# A helical minibinder on the surface of an RNA methyltransferase

The surface this binder covers, on an RNA methyltransferase from Betaproteobacteria, is built mostly from helices. They display alanines, leucines and an isoleucine among polar side chains such as glutamine and histidine. Beside them lie the target's N-terminal methionine, a tryptophan from a strand, and a loop carrying acidic residues.

Target sequence: MEVIRSRSHALVQTLRKLASDPALRRELSLCVLPGERLIEDWIRQGAKLNKVLIPARWLAKPESAQTLLRWQIGSHEAGMSADEAAGWFLLEGGLAEGVSGLGFETVPIALASFCEQASLPAGGLEADWLYLDSVQDPGNLGTIIRTAAAFGVQTCVPGPGCADMWSPKTLRAAMGAHRRLDIVAVHEFAALAGCFEGPIRAADAGGQLAHWHDLRSPGLWVLGSEGRGLSPEIRDHPRVIRYAIPMQKQTESLNAAMAQGILLYEQYRQRQGGLSPSDR

The binder is a 91-residue miniprotein that lays its second helix along this surface, with some help from the start of its first.

Starting binder: SFYEDLVEAVKEYVEEAYENIGDIDGEEISKKGKFFAQVFDLQIVVLKVQYEYNGNEDAKEQLEELKKMKKNMMEDFKELLKKAKKKKKKK

Computed backbone of the complex, before any changes:
Amino acid sequence: MEVIRSRSHALVQTLRKLASDPALRRELSLCVLPGERLIEDWIRQGAKLNKVLIPARWLAKPESAQTLLRWQIGSHEAGMSADEAAGWFLLEGGLAEGVSGLGFETVPIALASFCEQASLPAGGLEADWLYLDSVQDPGNLGTIIRTAAAFGVQTCVPGPGCADMWSPKTLRAAMGAHRRLDIVAVHEFAALAGCFEGPIRAADAGGQLAHWHDLRSPGLWVLGSEGRGLSPEIRDHPRVIRYAIPMQKQTESLNAAMAQGILLYEQYRQRQGGLSPSDR
Amino acid sequence: SFYEDLVEAVKEYVEEAYENIGDIDGEEISKKGKFFAQVFDLQIVVLKVQYEYNGNEDAKEQLEELKKMKKNMMEDFKELLKKAKKKKKKK
Repeated sequence: MEVIRSRSHALVQTLRKLASDPALRRELSLCVLPGERLIEDWIRQGAKLNKVLIPARWLAKPESAQTLLRWQIGSHEAGMSADEAAGWFLLEGGLAEGVSGLGFETVPIALASFCEQASLPAGGLEADWLYLDSVQDPGNLGTIIRTAAAFGVQTCVPGPGCADMWSPKTLRAAMGAHRRLDIVAVHEFAALAGCFEGPIRAADAGGQLAHWHDLRSPGLWVLGSEGRGLSPEIRDHPRVIRYAIPMQKQTESLNAAMAQGILLYEQYRQRQGGLSPSDR
Repeated sequence: SFYEDLVEAVKEYVEEAYENIGDIDGEEISKKGKFFAQVFDLQIVVLKVQYEYNGNEDAKEQLEELKKMKKNMMEDFKELLKKAKKKKKKK
């Protein structure tokens, strides 16, 4: 295990750049995993780790030996070479707080490989897709990805203006969900609409009431920005059917992630035929 | 103990490799030996850090025990590799 004692160490500089530079992440096909829980969840899902920074203070904890062993075994099973003995780094105290820009003074940080699809796949008849129209908050984006994975969305396509899908903040908010669905590179809505064959559904307060309409067929859900909602291009698109969640009058609009969760649950509920816990 | 579980995992691998000696090549044996050597080396660093930070005298004794376990493991893999090469030459 190599010991890092300087902020000028090449790995420290690389981690800082990867944490803040989406183009560098894609050039190297690496993302930054901050914290023990996220690292362990990714390893359990078969992720190949590249580099692991371990703070000395974390390693000094009694339980860390067992955790490190689990990570070594899981990383080996995922294909991390033992010849990469320099893949595990001891970070001397005080340096971790500046590495990711996230203030992780006592938690490990890993670099992991990620894959996003460069081209739009053919589809729309077998599984649900999600398009994100300028979702700018990484926390909301991560929550949206997590909820989409929970309800069986297969493919997620960010539009221009979205927060980066692979930022440390988005990864933390998604809690490992990135590995449970296919994430595509940024595309314009027109490109997606031109190749998607199924129904196109959008969340919009001015739309028709979702629970009064059949949502059971697989389709594309479109989610608008937090402040502006759907862009006019999408709202006025001839193939887009807009759906609303019924709410009390004088209530502010829902957070985008919450609205998506409610609509995906209504769709799921319809496919389950109204199944309740008492029917199990 | 935790380190006894590690030693048992190594023993299970070596036993399985002997049972399949005709089907497993020396490169696979060598790769697995390198993996286990890395596991022991990182755990030795853990014990060193815990001794330095906490003054834990038990960690010092465990450190010497773990070095011995690593040495024994390396000998087992050396012998396993030797037998795999002999079996290949006879065929």

All structures and binding effects described here come from computation rather than experiment. Each step makes one substitution in the incumbent, meaning the best design so far.

## Helix 1 and the margin of the site

The first step is Ile21Tyr, in the binder's helix 1, and predicted binding is stronger. Neither the isoleucine nor the tyrosine keeps a lasting contact with the target, so the contacts do not explain the gain. An effect on the binder's own fold is one possibility. Tyr21 is carried forward.

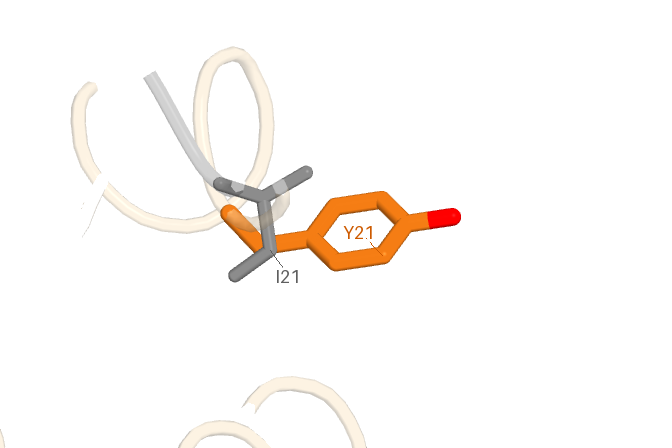
Ile21Tyr, with the old binder overlaid on the new pose, the old side chain in gray and the new in orange; target residues, blue in the close-ups, are too distant to appear here. Only one of the repeated predictions is pictured each time, with dashes for its possible hydrogen bonds; the discussion ignores those that don't recur across predictions.

Asp41Glu, in helix 2, leaves predicted affinity about where it was. The aspartate has no regular partner on the target, while glutamate, longer by one methylene, reaches the backbone of the target's Met1 and forms a hydrogen bond. Such a bond may gain little over the ones both groups can make with water. The incumbent keeps Asp41.

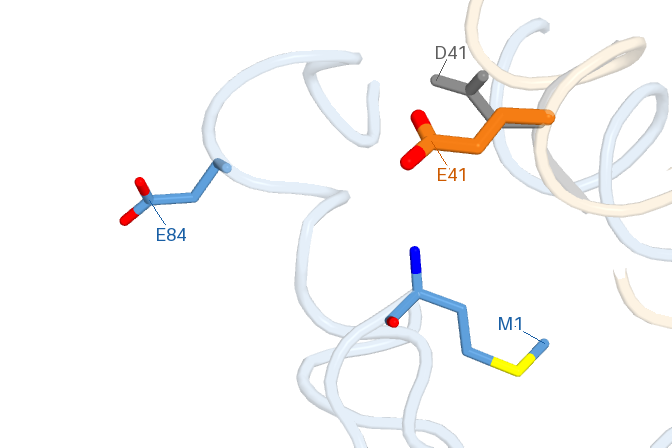
Asp41Glu beside the target's Met1 and Glu84.

## The middle of helix 2

With Val39Ser, the binder is predicted to bind much more weakly. Valine rests against the target's Leu69 and Gln72, whereas serine only grazes Gln72. The binder gains contacts with Ala82 in the target's loop, but its Phe2 comes away from the target's Gln66 and Leu69, and its Gln38 loses a backbone hydrogen bond to the target's Gln72. A small polar side chain is probably a poor cover for the leucine, and the neighboring contacts seem to loosen with it. Val39 stays.

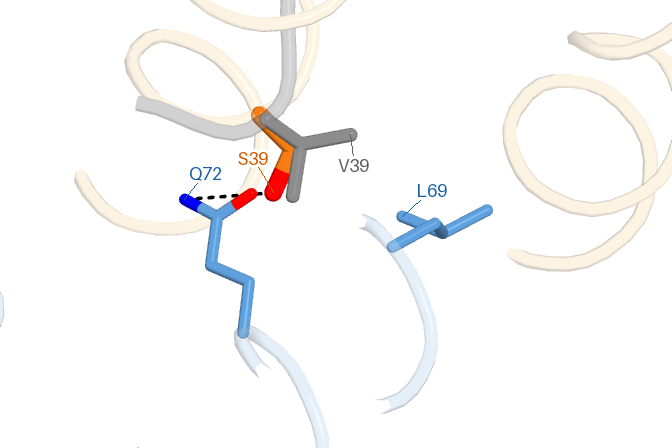
Val39Ser with the target's Leu69 and Gln72.

One helical turn along, Leu42Phe outperforms the incumbent in silico. Both side chains sit among the same target residues: Met1, Leu68, Gln72 and Trp88. The likely difference is fit, since a broad aromatic ring can bury more of this largely nonpolar patch. The gain comes even though the binder's Lys34 loses its salt bridge to the target's Asp83, and its Val39 and Val45 ease away from the target's Gln72 and Met1, respectively. The incumbent now carries both Tyr21 and Phe42.

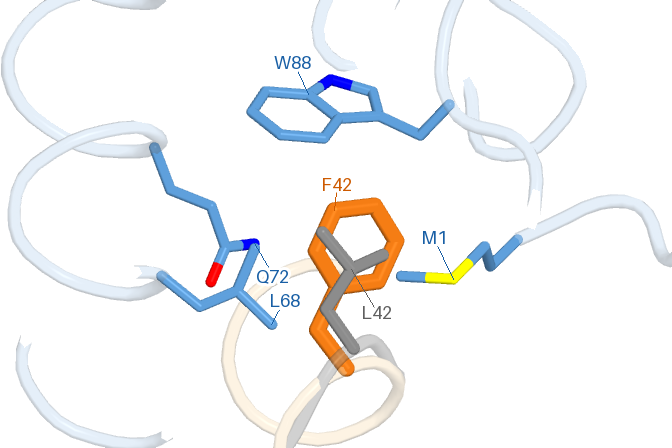
Leu42Phe among the target's Met1, Leu68, Gln72 and Trp88.

Next door comes Gln43Met, and predicted affinity decreases sharply. Glutamine lies against the target's Ala65 and hydrogen-bonds to its backbone. Methionine keeps the packing and also reaches the target's Leu69, but it has no amide with which to make that bond. Although new contacts appear elsewhere, the binder's Val39 loses hold of the same leucine, and the backbone bond from its Gln38 to the target's Gln72 disappears. The glutamine's hydrogen bond may position the helix in a way that extra nonpolar contact cannot, and Gln43 is retained.

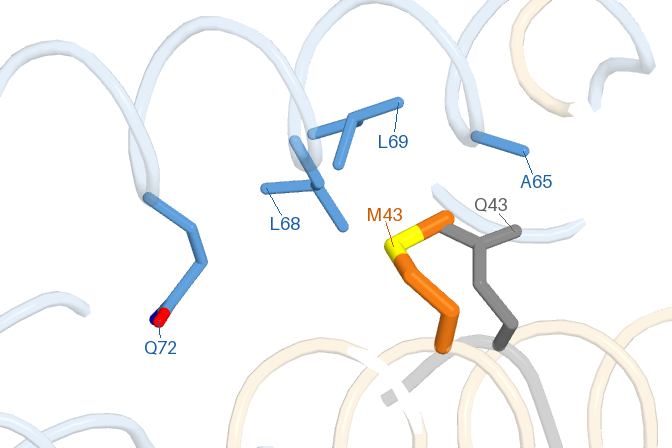
Gln43Met near the target's Ala65, Leu68, Leu69 and Gln72.

## Around the acidic loop and along the binder's helices

Lys34Asn, toward the start of helix 2, makes no appreciable difference to predicted binding. In this incumbent the lysine only brushes the target's Ala82, and asparagine is similarly light on Ala82 and its neighbor Asp83. There seems to be little here to lose, and the substitution is not kept.

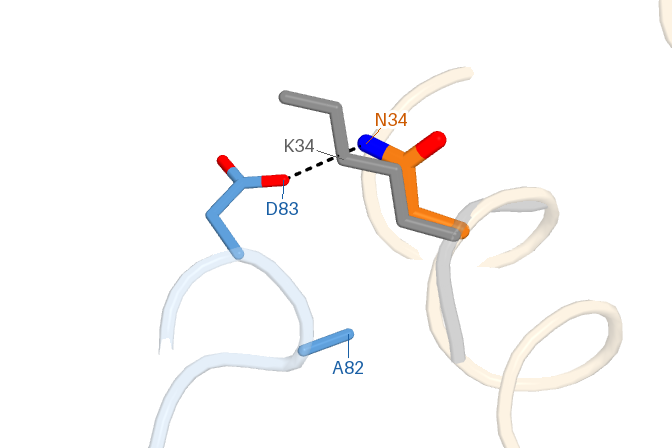
Lys34Asn next to the target's Ala82 and Asp83.

Back in helix 1, Glu12Asp is computed to be neutral. The side chain shortens and keeps its charge, and neither version settles against the target. Elsewhere, the salt bridge between the binder's Lys34 and the target's Asp83 returns without evident benefit. The incumbent stands.

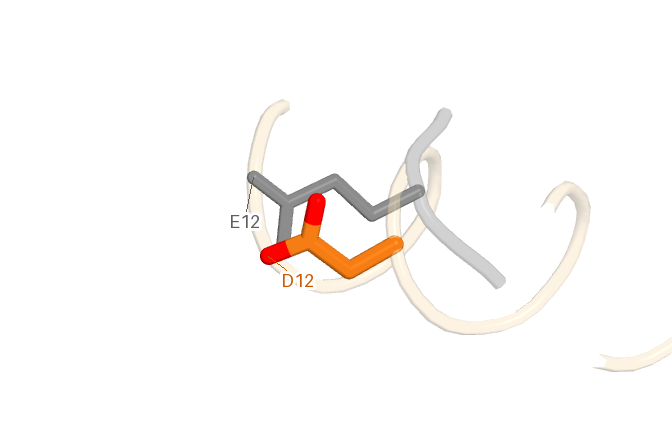
Glu12Asp, with no target residue near enough to draw.

Val46Ala, farther along helix 2, performs about as well as the incumbent in silico. Valine spans the target's Leu59 and Ala65, while alanine reaches only Leu59. Meanwhile the binder's Gln50 gains a hydrogen bond to the backbone of that leucine, and its Lys34 again pairs with the target's Asp83. These changes may offset the lost packing, or the valine's extra bulk may simply matter little. Val46 remains.

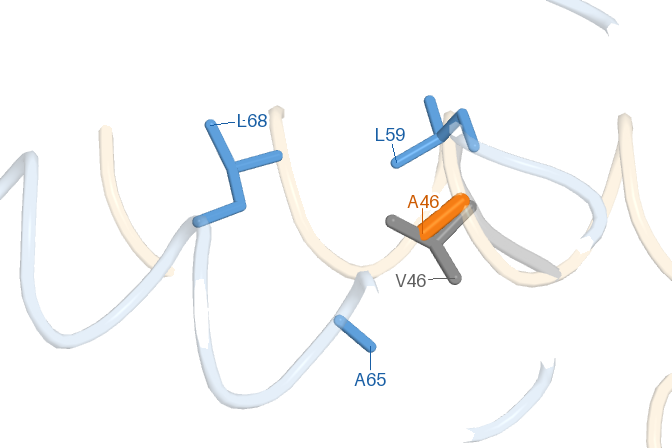
Val46Ala with the target's Leu59, Ala65 and Leu68.

Asp41Glu comes up again, now with Phe42 beside it, and predicted affinity is essentially unchanged. In this incumbent, the binder's Asp41 sits close to the target's Glu84, one negative charge near another. Glutamate avoids that encounter but finds no stable partner. Since relieving the repulsion brings no gain, it is probably mild, perhaps screened by water. The aspartate stays.

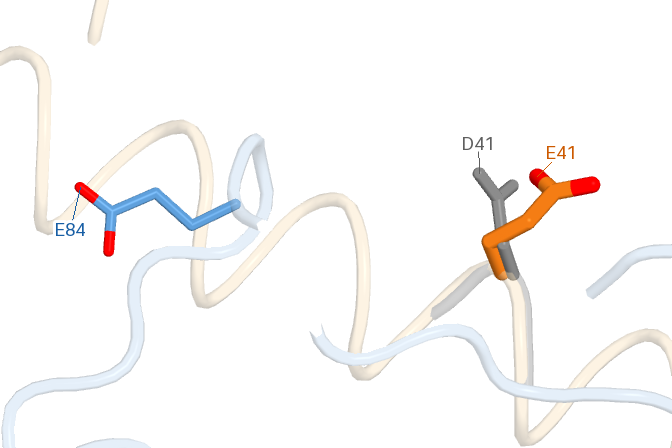
Asp41Glu and the target's Glu84.

In helix 3, Glu79Ala has no notable effect on predicted binding. Neither residue engages the target in a sustained way, which fits the indifference to losing this charge. The substitution is set aside.

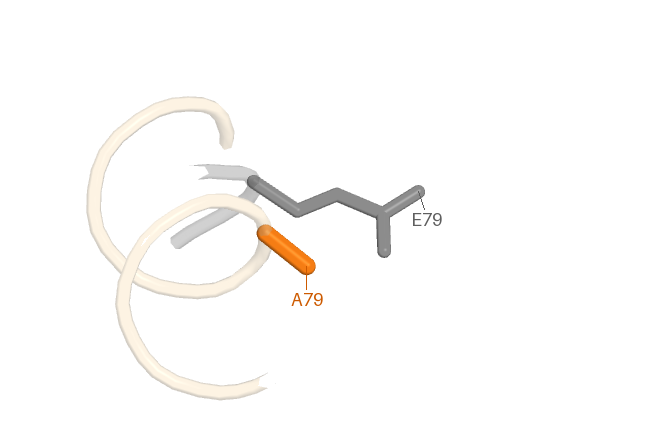
Glu79Ala, with no target residue within drawing range.

## Along helix 2, between the target's loop and its Ala56 to Ala60 stretch

Val45Ala, in helix 2, is computed to be strongly unfavorable. The valine makes only glancing contact with the target's Met1, Leu59 and Leu90, yet the alanine variant cannot be placed reliably on the target, so its contacts are unknown. Valine might shield the edge of the nonpolar patch or support the binder's own structure, but its light contacts do not account for so large a loss. The incumbent keeps Val45.

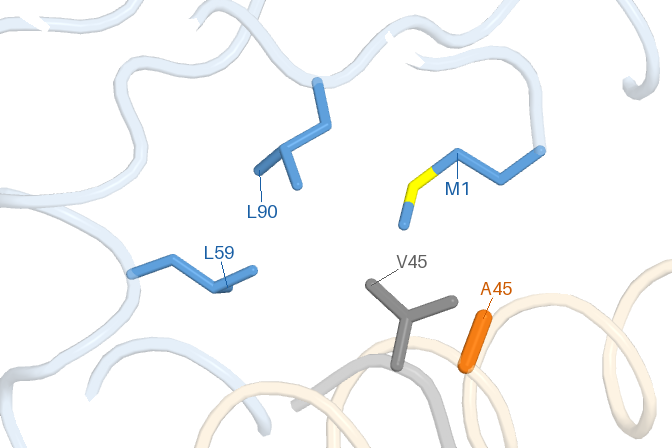
Val45Ala near the target's Met1, Leu59 and Leu90.

At the loop end of the helix, Lys34Ile is predicted to bind about as tightly as the incumbent. Isoleucine settles against the target's Ala82, which lysine only skims, and the binder's Gln38 and Val45 pick up packing with the target's Ala85 and Met1, respectively. Added contact at this rim apparently counts for little, and Lys34 remains.

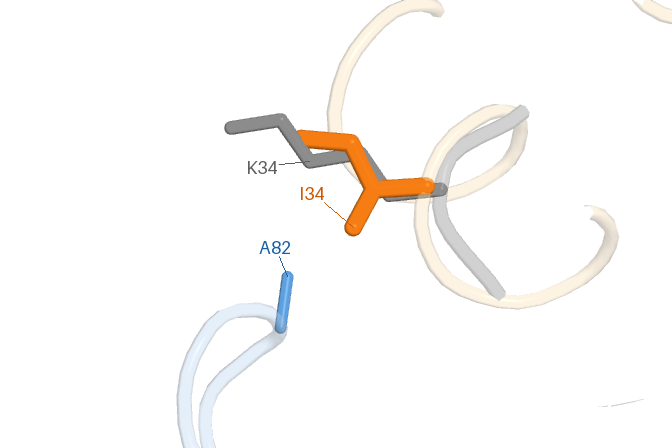
Lys34Ile beside the target's Ala82.

At the opposite end of helix 2, Tyr53Trp underperforms in silico by a wide margin. Tyrosine lies across the target's Ala56, Arg57 and Ala60, and of these tryptophan holds only Ala56. Alanines leave a shallow surface on a helix that can suit a flat ring, and the larger indole seems unable to lie there in the same way. Renewed packing by the binder's Val39 and Val45 does not make up the difference, so Tyr53 stays.

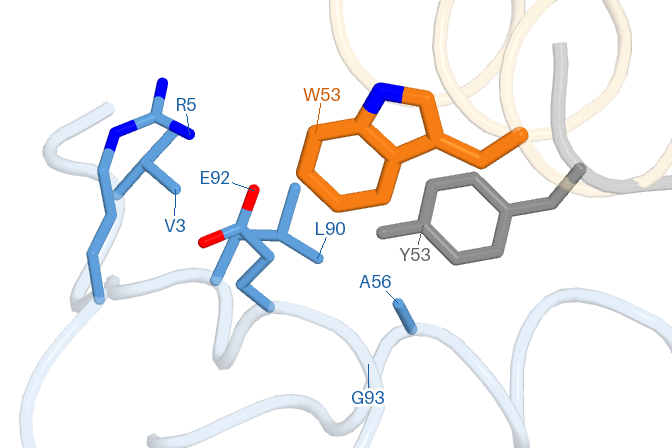
Tyr53Trp, with the old binder overlaid on the new pose, alongside the target's Val3, Arg5, Ala56, Leu90, Glu92 and Gly93.

A turn back along the helix is Val49Ile, for which predicted binding is far weaker. Valine nestles among the target's Ala56, Leu59 and Ala60. Isoleucine keeps Leu59 and reaches the target's Leu90, but loses both alanines. The binder's Tyr53 also parts from the target's Ala60, and its Phe35 from the target's Gln72. This suggests a space so snug that one added carbon disturbs the seating of the whole helix. Val49 is retained.

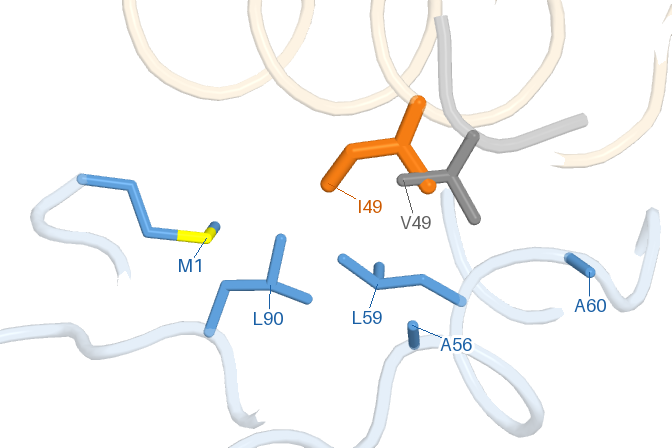
Val49Ile among the target's Met1, Ala56, Leu59, Ala60 and Leu90.

## The flank and center of helix 2

With Ala37Gly, predicted affinity holds roughly steady. Neither residue has a persistent target contact, though the binder's neighboring Gln38 loses its backbone hydrogen bond to the target's Gln72. That bond also vanishes with Val39Ser and Gln43Met, so its loss alone is unlikely to explain those results. Glycine generally destabilizes helices, but no clear cost shows here. The incumbent keeps Ala37.

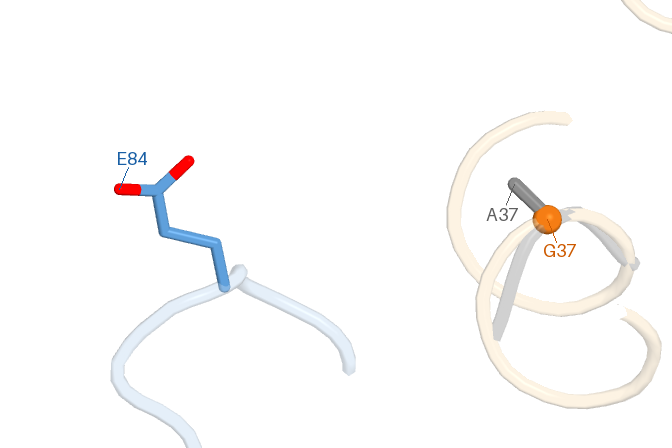
Ala37Gly with the target's Glu84.

Lys34Leu comes out level with the incumbent in silico. Lysine lightly touches the target's Ala82, and leucine does no more than skim Ala82 and Asp83. With charged, polar and nonpolar residues all faring alike, binder position 34 appears to have little chemical preference. The lysine is left in place.

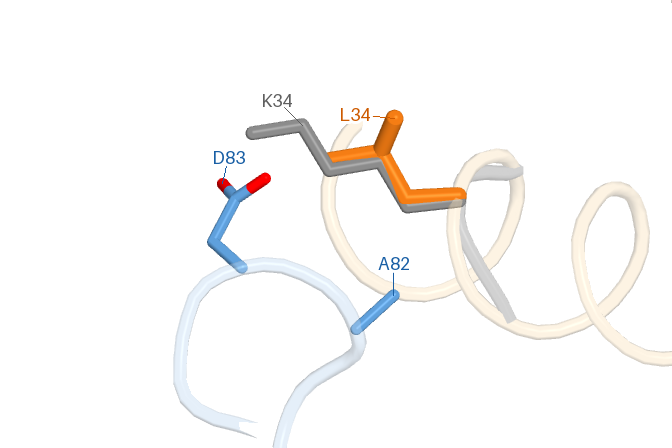
Lys34Leu next to the target's Ala82 and Asp83.

Val46Ser leaves predicted binding much the same. Serine gives up valine's contact with the target's Ala65 but stays against Leu59 and hydrogen-bonds to its backbone. The binder also shifts on the surface. Its Lys31 meets the target's Ala82 and forms a salt bridge with Asp83, its Leu6 replaces its Val39 against the target's Leu69, and its Phe35 leaves the target's Ile73. The gains and losses plausibly cancel, and the incumbent is unchanged.

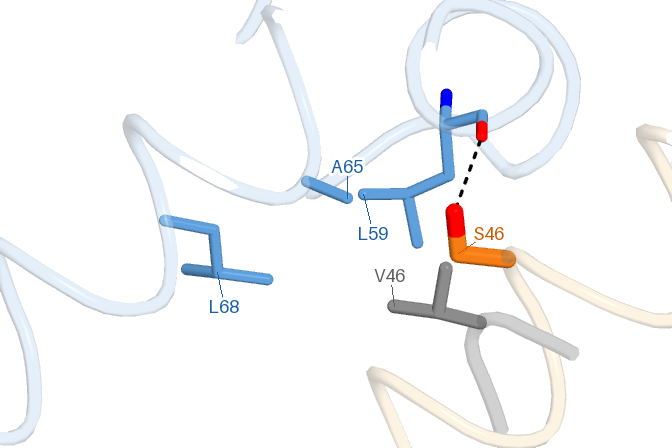
Val46Ser with the target's Leu59, Ala65 and Leu68.

## The whole interface

The best design overall carries Ile21Tyr and Leu42Phe. It is predicted to bind far more tightly than the starting binder, and its interface is modelled with confidence.

Final binder: SFYEDLVEAVKEYVEEAYENYGDIDGEEISKKGKFFAQVFDFQIVVLKVQYEYNGNEDAKEQLEELKKMKKNMMEDFKELLKKAKKKKKKK

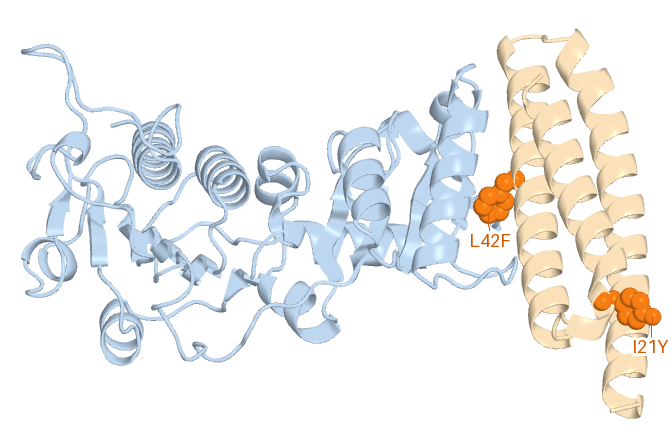
The final complex, with the target in pale blue, the binder in pale orange, and the substituted side chains Tyr21 and Phe42 as orange spheres.

The predictions favor a helix whose side chains are closely sized to this target's nonpolar surface. At binder position 42, phenylalanine is preferred over leucine against the target's Met1, Leu68, Gln72 and Trp88. Around it, they favor a nonpolar valine at 39, a glutamine at 43 that can bond to the target's backbone, valines at 45 and 49, and a tyrosine at 53 lying across the target's alanines. Tyrosine is also favored at 21, for reasons the contacts do not reveal. The binder's Phe2, Phe35, Gln38, Gln50 and Asn54 complete the modelled interface, though no substitution tests them.

There is more freedom at binder positions 12, 34, 37, 41 and 79, and position 46 accepts alanine or serine despite facing the target. Adjusting charge or packing beside the acidic loop brings no predicted gain. The changes to avoid, by these predictions, are a small polar residue at 39, trading the amide at 43 for a nonpolar chain, trimming 45, and adding bulk at 49 or 53.